The target is a Nudix hydrolase domain-containing protein from Pseudomonadota, possibly one domain of a longer chain. The site combined acidic helix and loop residues with a few basic and hydrophobic side chains. The binder was a 118-residue nanobody, numbered sequentially rather than by an antibody scheme. Every structure and binding outcome here was predicted from a modeled interface, not measured.

Target sequence: MSVDKACPVVLRRREILEILAFEHPLAGLQLVKGSVEPGEPTDVAAARELFEEAGIQGTAVRALGTWRAPATGHLWAFHECHVAQPLPETWVHHAEDDGGHEFRFFWHPLMSEPGAAWHQLFKDALGFIRLSLATPD

Starting nanobody: EVQLVESGGGLVQPGGSLRLSCTASGMISRITRMGWYRQAPGNQRELAATILRGGSTNYADSVKGRFTISRDKNTVYLQMNSLKPEDTAVYYCHLKARTNPIDKPSYWGQGTQVTVSS

Predicted structure:
């Protein structure tokens, strides 16, 4: 059982629970994710991708489960990640590993239905995250 | 199509040096990370070194201070100094390229053997 992708889930609570997301200028709204490398634990991969894609140092604190993305067949591992420093309401990250595009980070109310601006793959991933967080032990 | 061509492996005595190189063809402007992984017999493939497009590097603890990764456009190098028998492995060139706006797939070379033996 090989995990293909790690997805760091960064949450904050204001009046409601919100999840960190970003806008890709060409592909719309997404969550941070990336490939698990050979020999890499999935919690480590989640924190690494958070740093590479968003510039944020965080620590995986809770496994939220795995999900097979229907469109790609990839198996994703989701990890809630804690970030010790305060984060802004929005910011722009110049991704070193993207051909000059700027990623605009923002907070999405977790229970709000994702609109048409969201890429469908990430609408589906949000659905899994909601189910995982809504299910008590 | 991204193709990776590796060279520079071989047999060397302990304490010796080797320089690996790997040249990528294809989607050169989309390469976001290049690096080297290694796999000894019976072990999992493990990270040795990576370099991001902006020049940031990361090394496995086992090679820090002895290996140096560098990049010139679509070619990545691994300078391996003070080689030890435990460095014996097949070394794989690795890159990630943002070939679509939601993914950065990995691409791998065929591997080059490094053997450190007296």
């Amino acid at each position: 059982m090989s995990v293909d992708k790690a997805c760091p889930v960064v949450l904050r609570r204001r009046e409601i629970l919100e999840i960190l997301a970003f806008e890709h200028p060409l592909a719309g709204l997404q969550l941070v994710k990336g490939s698990v490398e050979p020999g890499e634990p999935t919690d480590v991969a989640a924190a690494r991708e958070l740093f590479e894609e968003a510039g944020i140092q965080g620590t995986a604190v809770r496994a939220l489960g795995t999900w097979r993305a229907p469109a790609t067949g990839h198996l994703w591992a989701f990890h809630e990640c804690h970030v010790a420093q305060p984060l802004p309401e929005t910011w722009v990250h110049h991704a070193e590993d993207d051909g000059g595009h700027e990623f605009r980070f923002f907070w999405h109310p977790l229970m709000s239905e994702p609109g048409a601006a969201w890429h469908q793959l990430f609408k589906d991933a949000l659905g899994f995250i909601r189910l995982s967080l809504a299910t008590p032990d | 199509e991204v193709q990776l061509v590796e060279s520079g492996g071989g047999l060397v005595q302990p304490g010796g040096s080797l320089r690996l190189s790997c040249t990528a063809s294809g989607m050169i402007s989309r390469i976001t990370r290049m690096g080297w992984y290694r796999q000894a017999p019976g072990n999992q493939r493990e990270l040795a070194a990576t370099i991001l497009r902006g020049g940031s590097t990361n090394y496995a603890d086992s090679v820090k201070g002895r290996f140096t990764i560098s990049r010139d456009k679509n070619t990545v190098y691994l300078q391996m100094n003070s080689l030890k028998p435990e460095d014996t492995a097949v070394y794989y060139c690795h890159l990630k390229a943002r070939t679509n706006p939601i993914d950065k797939p990995s691409y791998w070379g065929q591997g080059t053997q490094v053997t450190v033996s007296s």

Substitutions were always in the binder, and the residues they touched were the target's.

## Step 1: Positions 29, 33 and 53

The substitutions were S to K at position 29 and R to K at position 33, both in CDR1, and R to S at position 53 in CDR2. The serine had no stable contact, R33 formed a salt bridge with target E37 near the like-charged R48, and R53 lay against target E96.

Computed binding went up, making this the running best. K29 made no stable contact either, K33 bridged both E37 and E52, and S53 hydrogen-bonded to the backbone of E96 and D97. Shorter side chains may have fitted these acidic surfaces better, though no substitution was tested alone.

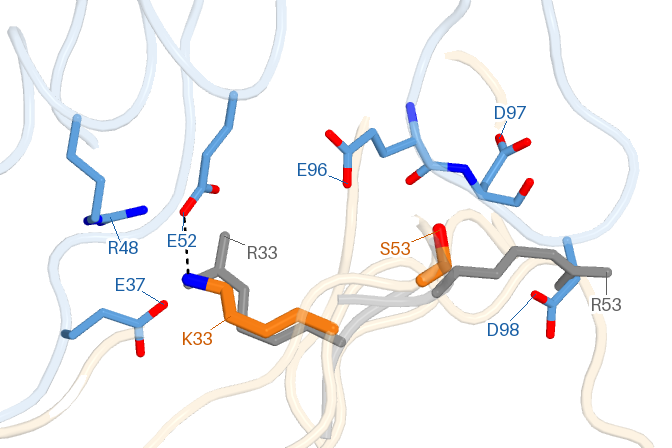
R to K at position 33 and R to S at position 53 near target E37, E52, E96 and D97, with old side chains gray, new ones orange and target residues blue. Each close-up shows one of several predicted models, with close polar atoms joined by dashes; only those that persist from model to model count as bonds in the text.

## Step 2: Positions 30 and 32

CDR1 received R to E at position 30 and T to V at position 32. The arginine had rested on target D97, G99 and H101, and the threonine on D97.

The variant scored far below the running best. E30 hydrogen-bonded to H101 but sat near D98, which V32 only grazed. Placing a negative charge beside this acidic loop probably caused repulsion.

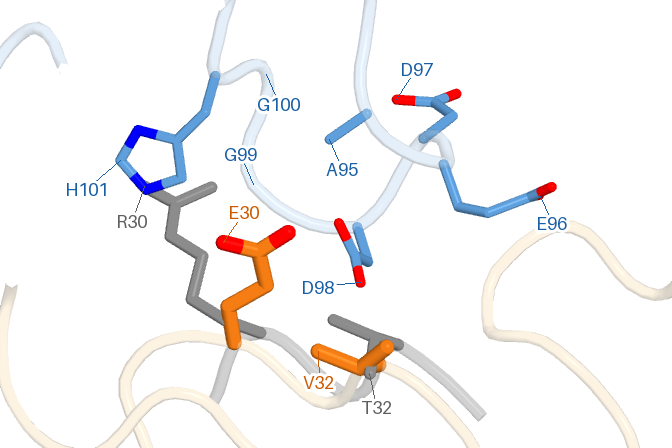
R to E at position 30 and T to V at position 32, with target A95 through H101.

## Step 3: Positions 28, 32 and 102

This step combined I to T at position 28, T to V at position 32 and, in CDR3, I to L at position 102. I28 had no lasting contact and T32 touched target D97. I102 packed against target Q30, H119 and F122, its backbone hydrogen-bonded to target K33.

Predicted binding was essentially unchanged, and the running best stayed. T28 remained free, V32 brushed D97, and L102 kept the backbone bond and H119 contact. These similarly sized replacements seemed tolerable together.

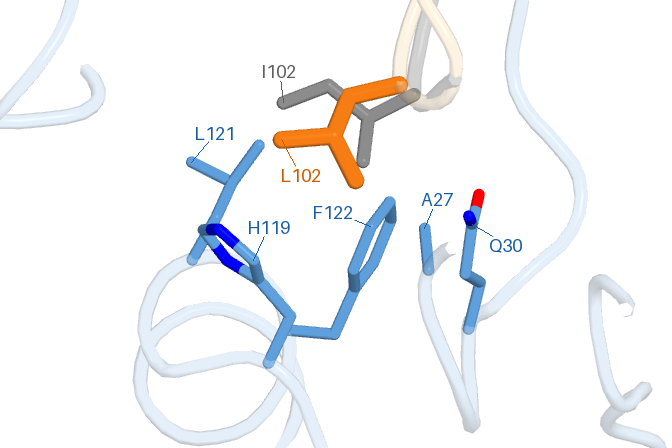
I to L at position 102, with target Q30, H119 and F122.

## Step 4: Positions 30 and 102

R to E at position 30 was paired with I to L at position 102, altering the contacts with the target's D97 loop and its Q30, H119 and F122 patch.

Computed binding went down sharply. E30 only hydrogen-bonded to H101, while L102 still touched Q30 and H119. Since step 3 had tolerated the leucine, the charge reversal was the likelier cause.

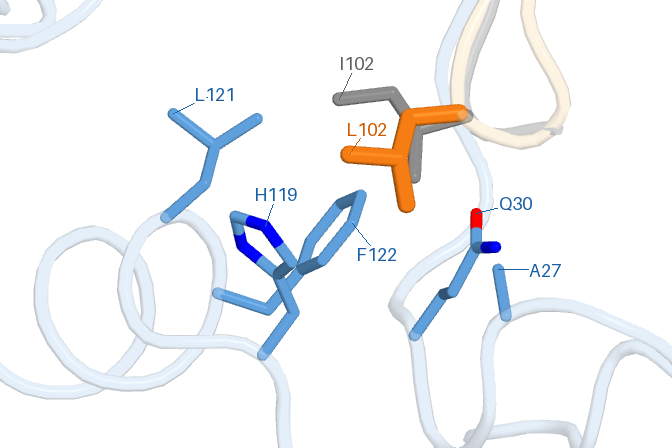
I to L at position 102 beside target A27, Q30, H119 and F122.

## Step 5: Positions 56 and 103

Next came S to V at position 56 in CDR2 and D to E at position 103 in CDR3. The serine had no persistent partner, and the aspartate bridged target K5 and K33.

Predicted binding was improved, and both were carried forward. E103 kept the two salt bridges and V56 found no steady partner, so the contacts did not explain the gain.

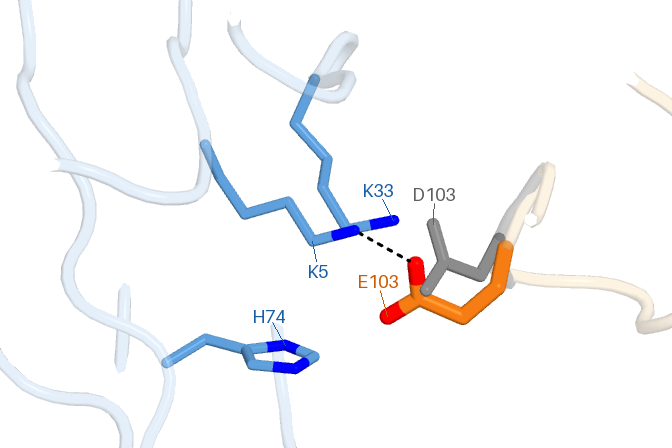
D to E at position 103, with target K5, K33 and H74.

## Step 6: Positions 96 and 98

CDR3 took K to Y at position 96 and R to H at position 98. The lysine had bridged target E37, while the arginine bridged E53 and D97 and leaned on F103.

This design scored well below the running best and could not be placed reliably on the target. Removing two positive charges from acidic partners was a plausible cause.

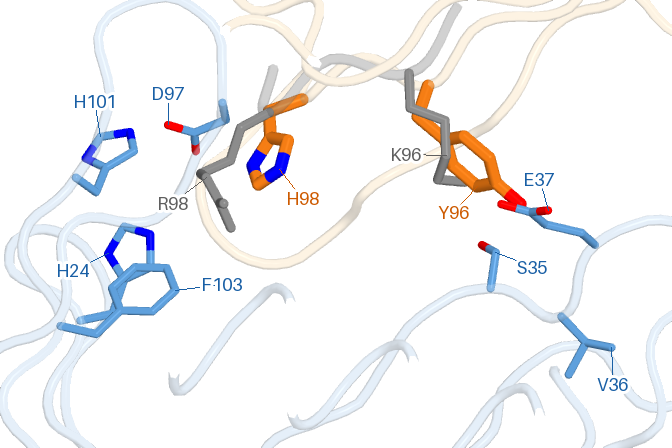
K to Y at position 96 and R to H at position 98, with target E37, D97 and F103.

## Step 7: Positions 31 and 106

I to W at position 31 accompanied S to G at position 106. The isoleucine had lightly touched target E96, D97 and D98, and the serine had skimmed E37.

Predicted binding was greatly reduced, with the binder's placement uncertain. Such light contacts explained little, though tryptophan may have crowded CDR1 or glycine loosened CDR3.

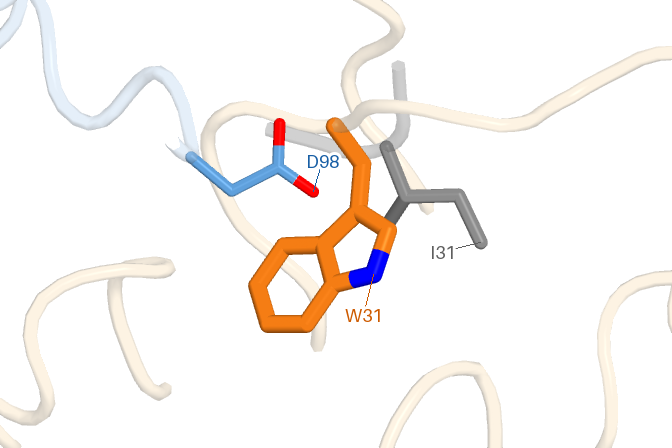
I to W at position 31, with target D98.

## Step 8: Positions 31, 32 and 52

The substitutions were I to V at position 31, T to M at position 32 and L to V at position 52. I31 had grazed the target's acidic loop, T32 had touched D97, and L52 had rested on E52.

Computed binding went down steeply, and no dependable binding arrangement emerged. No charge changed, so altered packing may have been responsible.

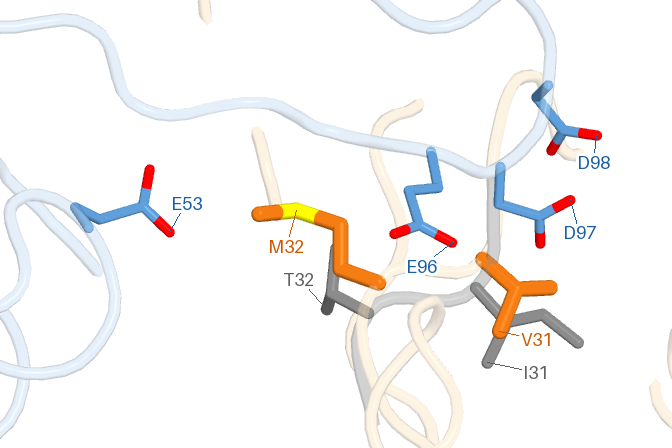
I to V at position 31 and T to M at position 32, with target E96, D97 and D98.

## Step 9: Positions 31, 53 and 98

This step made I to K at position 31, S to Y at position 53 and R to V at position 98. I31 had brushed the target's acidic loop, S53 had touched E96 and hydrogen-bonded to D98, and R98 had engaged E53, D97 and F103.

The result scored far below the running best, without a trustworthy complex. Valine could not supply the arginine's salt bridges, and tyrosine may have been too bulky.

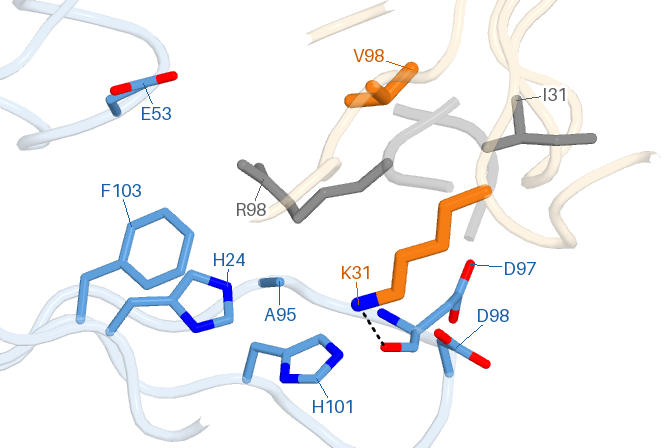
I to K at position 31 and R to V at position 98, with target E53, D97, D98 and F103.

## Step 10: Positions 53 and 104

S to T at position 53 came with K to D at position 104 in CDR3. The serine had contacted target E96 and D98, and the lysine had bridged E49 and E53.

Predicted binding was strongly reduced, and the binder's position became unclear. Aspartate would likely repel those glutamates, although the threonine might also have contributed.

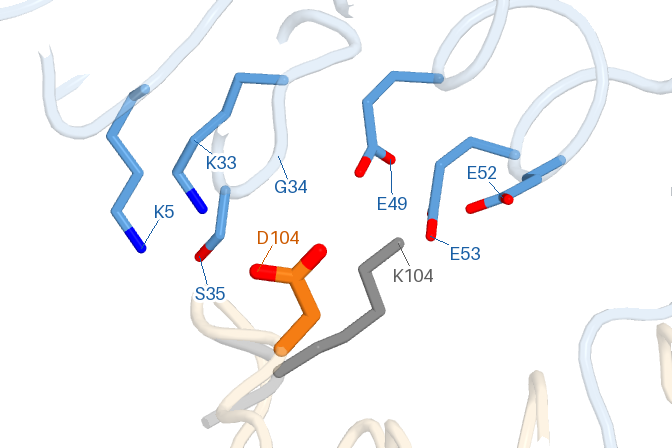
K to D at position 104, with target E49, E52 and E53.

## Step 11: Positions 101 and 104

CDR3 received P to L at position 101 and K to H at position 104. The proline had packed against target A27, with backbone hydrogen bonds to H24 and Q30, while the lysine paired with E49 and E53.

Computed binding went down a long way, leaving no credible placement. Leucine may have relaxed the loop's shape, and mostly neutral histidine would pair poorly with glutamates.

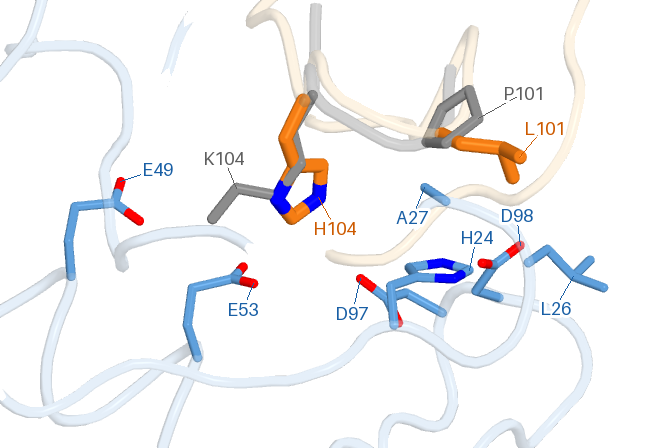
P to L at position 101 and K to H at position 104, with target H24, A27, E49 and E53.

## Step 12: Positions 30, 54 and 101

The substitutions were R to H at position 30, G to H at position 54 and P to H at position 101. The arginine had bridged target D97 and touched H101, the glycine had skimmed E96, and the proline had met H24, A27 and Q30.

The design scored far below the running best, its orientation unresolved. Lost charge, added bulk or a reshaped backbone could each have mattered.

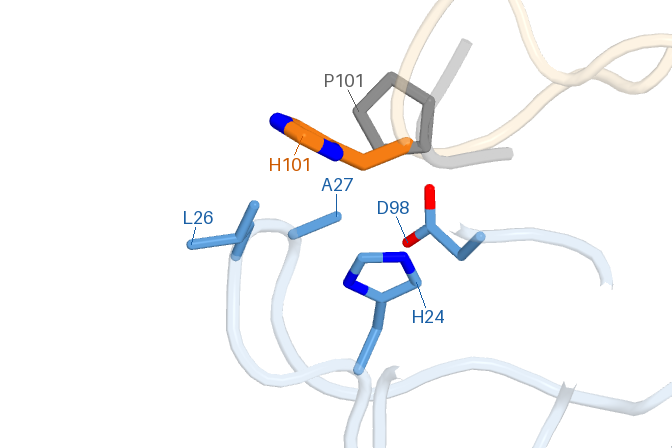
P to H at position 101, with target H24, L26 and A27.

## Step 13: Positions 32 and 102

T to D at position 32 was joined by I to T at position 102. The threonine had touched target D97, and the isoleucine's side chain had lain against H119 and F122.

Predicted binding was much reduced, again without a reliable placement. Aspartate probably suited the acidic loop poorly, and threonine offered less hydrophobic surface.

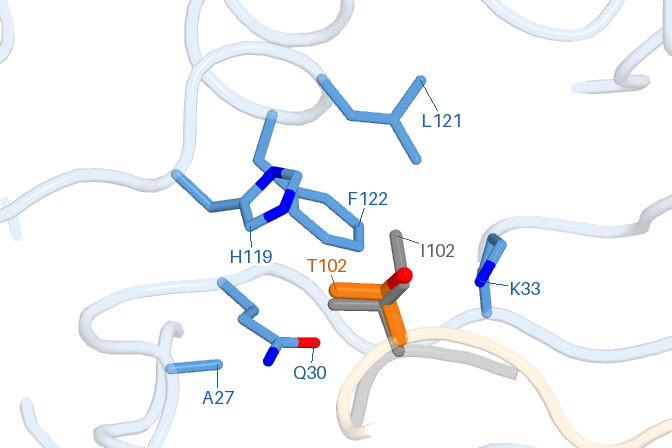
I to T at position 102, with target Q30, H119 and F122.

## Step 14: Positions 103 and 104

E to D at position 103 restored the starting residue, alongside K to R at position 104. The glutamate had bridged target K5 and K33, and the lysine E49 and E53.

Computed binding went up, giving a new running best. D103 kept both bridges, while R104 paired with E49, E52 and E53 despite lying near R48. Arginine's broad charged group plausibly suited this cluster, though its effect was not isolated. CDR1's contacts also shifted, with binder I31 bonding to D97 through its backbone.

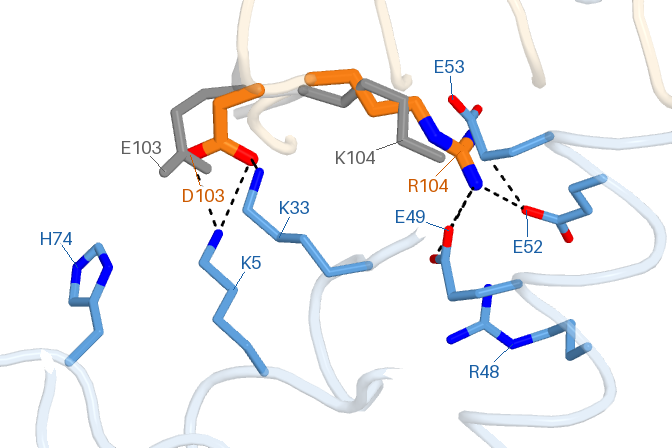
E to D at position 103 and K to R at position 104, with target K5, K33, E49, E52 and E53.

## Step 15: Positions 30 and 102

R to E at position 30 and I to L at position 102 were applied to this updated design. R30 had packed and hydrogen-bonded along target E96 through H101, while I102 touched Q30, H119 and F122.

The pair scored far below the running best. E30 reached only G100 and H101, and L102 packed against H119 alone. A weaker hold on the acidic loop seemed the likely reason.

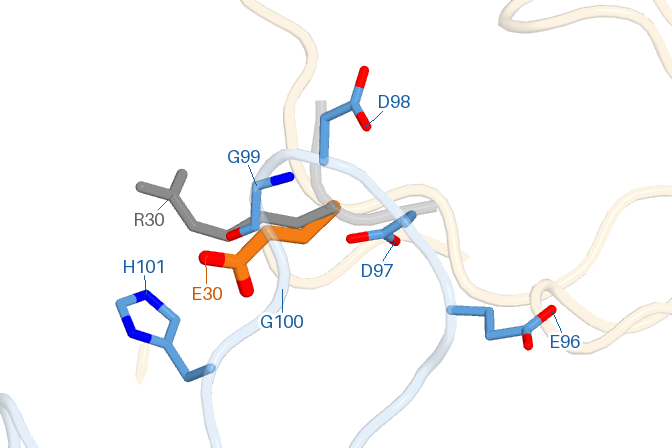
R to E at position 30, with target E96 through H101.

## Step 16: Positions 30, 32 and 102

This step combined R to E at position 30, T to V at position 32 and I to L at position 102. The old residues had contacted, respectively, target E96 through H101, A95 and E96, and the H119 patch.

Predicted binding was heavily reduced. E30 retained only G100 and H101, V32 grazed E52, and L102 lost its packing against Q30 and F122. Binder I31 also lost its backbone-to-backbone bond with D97, suggesting that CDR1 had shifted.

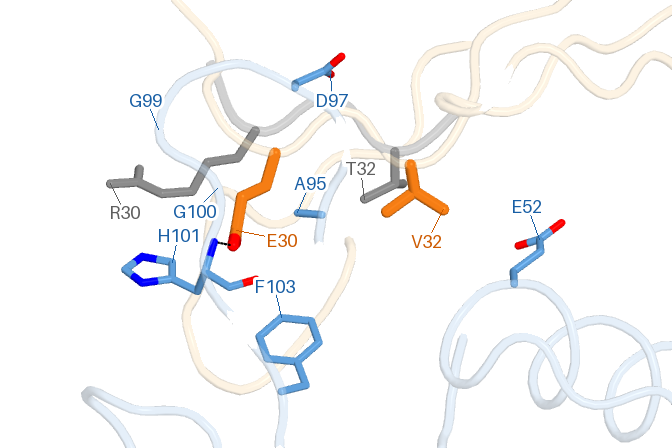
R to E at position 30 and T to V at position 32, with target E52, A95, G100 and H101.

## Step 17: Positions 30 and 32

R to E at position 30 and T to V at position 32 replaced residues that together contacted target A95 through H101.

Computed binding went down markedly. E30 merely brushed D98 and H101, and V32 skimmed E52. Every variant carrying E30 had fallen, whereas V32 and L102 were tolerated in step 3, pointing to the charge reversal.

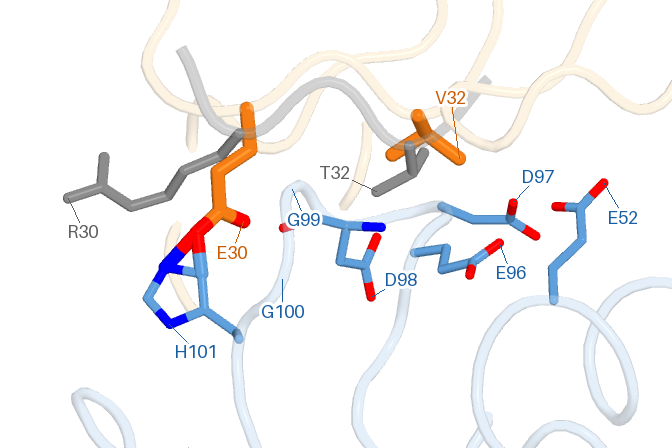
R to E at position 30 and T to V at position 32, with target E52, D97, D98 and H101.

## What this target wants from a binder

The overall best came from step 14 and scored far above the start, with a moderately confident predicted interface. It differed from the start by K29, K33, S53, V56 and R104.

Final nanobody: EVQLVESGGGLVQPGGSLRLSCTASGMIKRITKMGWYRQAPGNQRELAATILSGGVTNYADSVKGRFTISRDKNTVYLQMNSLKPEDTAVYYCHLKARTNPIDRPSYWGQGTQVTVSS

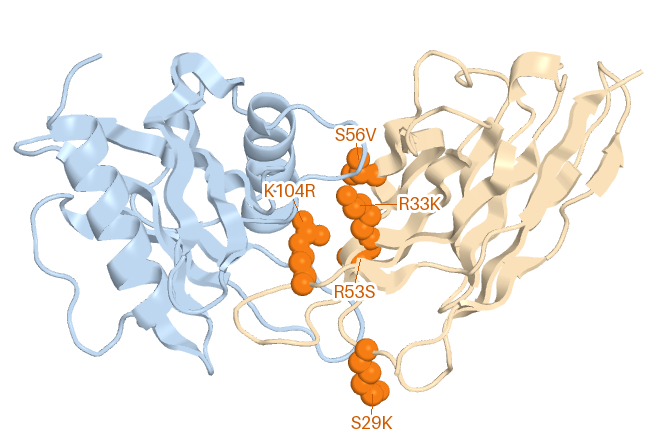
The final complex, with the target pale blue, the binder pale orange and side chains that differ from the start as orange spheres.

The predictions favored positive side chains against the target's acidic surfaces. Binder R30 lay along the loop from E96 to H101, K33 and K96 met E37, R98 bridged E53 and E96, and R104 engaged E49, E52 and E53. Binder position 103 called for the opposite charge, with either D or E pairing with target K5 and K33.

Around these charges, the models favored proline at binder position 101, isoleucine or leucine at 102 against target H119, and serine at 53. Binder L52 and V56 packed against target F51, while framework Y37, R45 and W108 touched target P38.

The predictions argued most consistently against glutamate at position 30. They also disfavored combinations that put aspartate at 32 or 104, removed the positive charge at 96, 98 or 104, or replaced I31 or P101, although none of these substitutions was tested alone.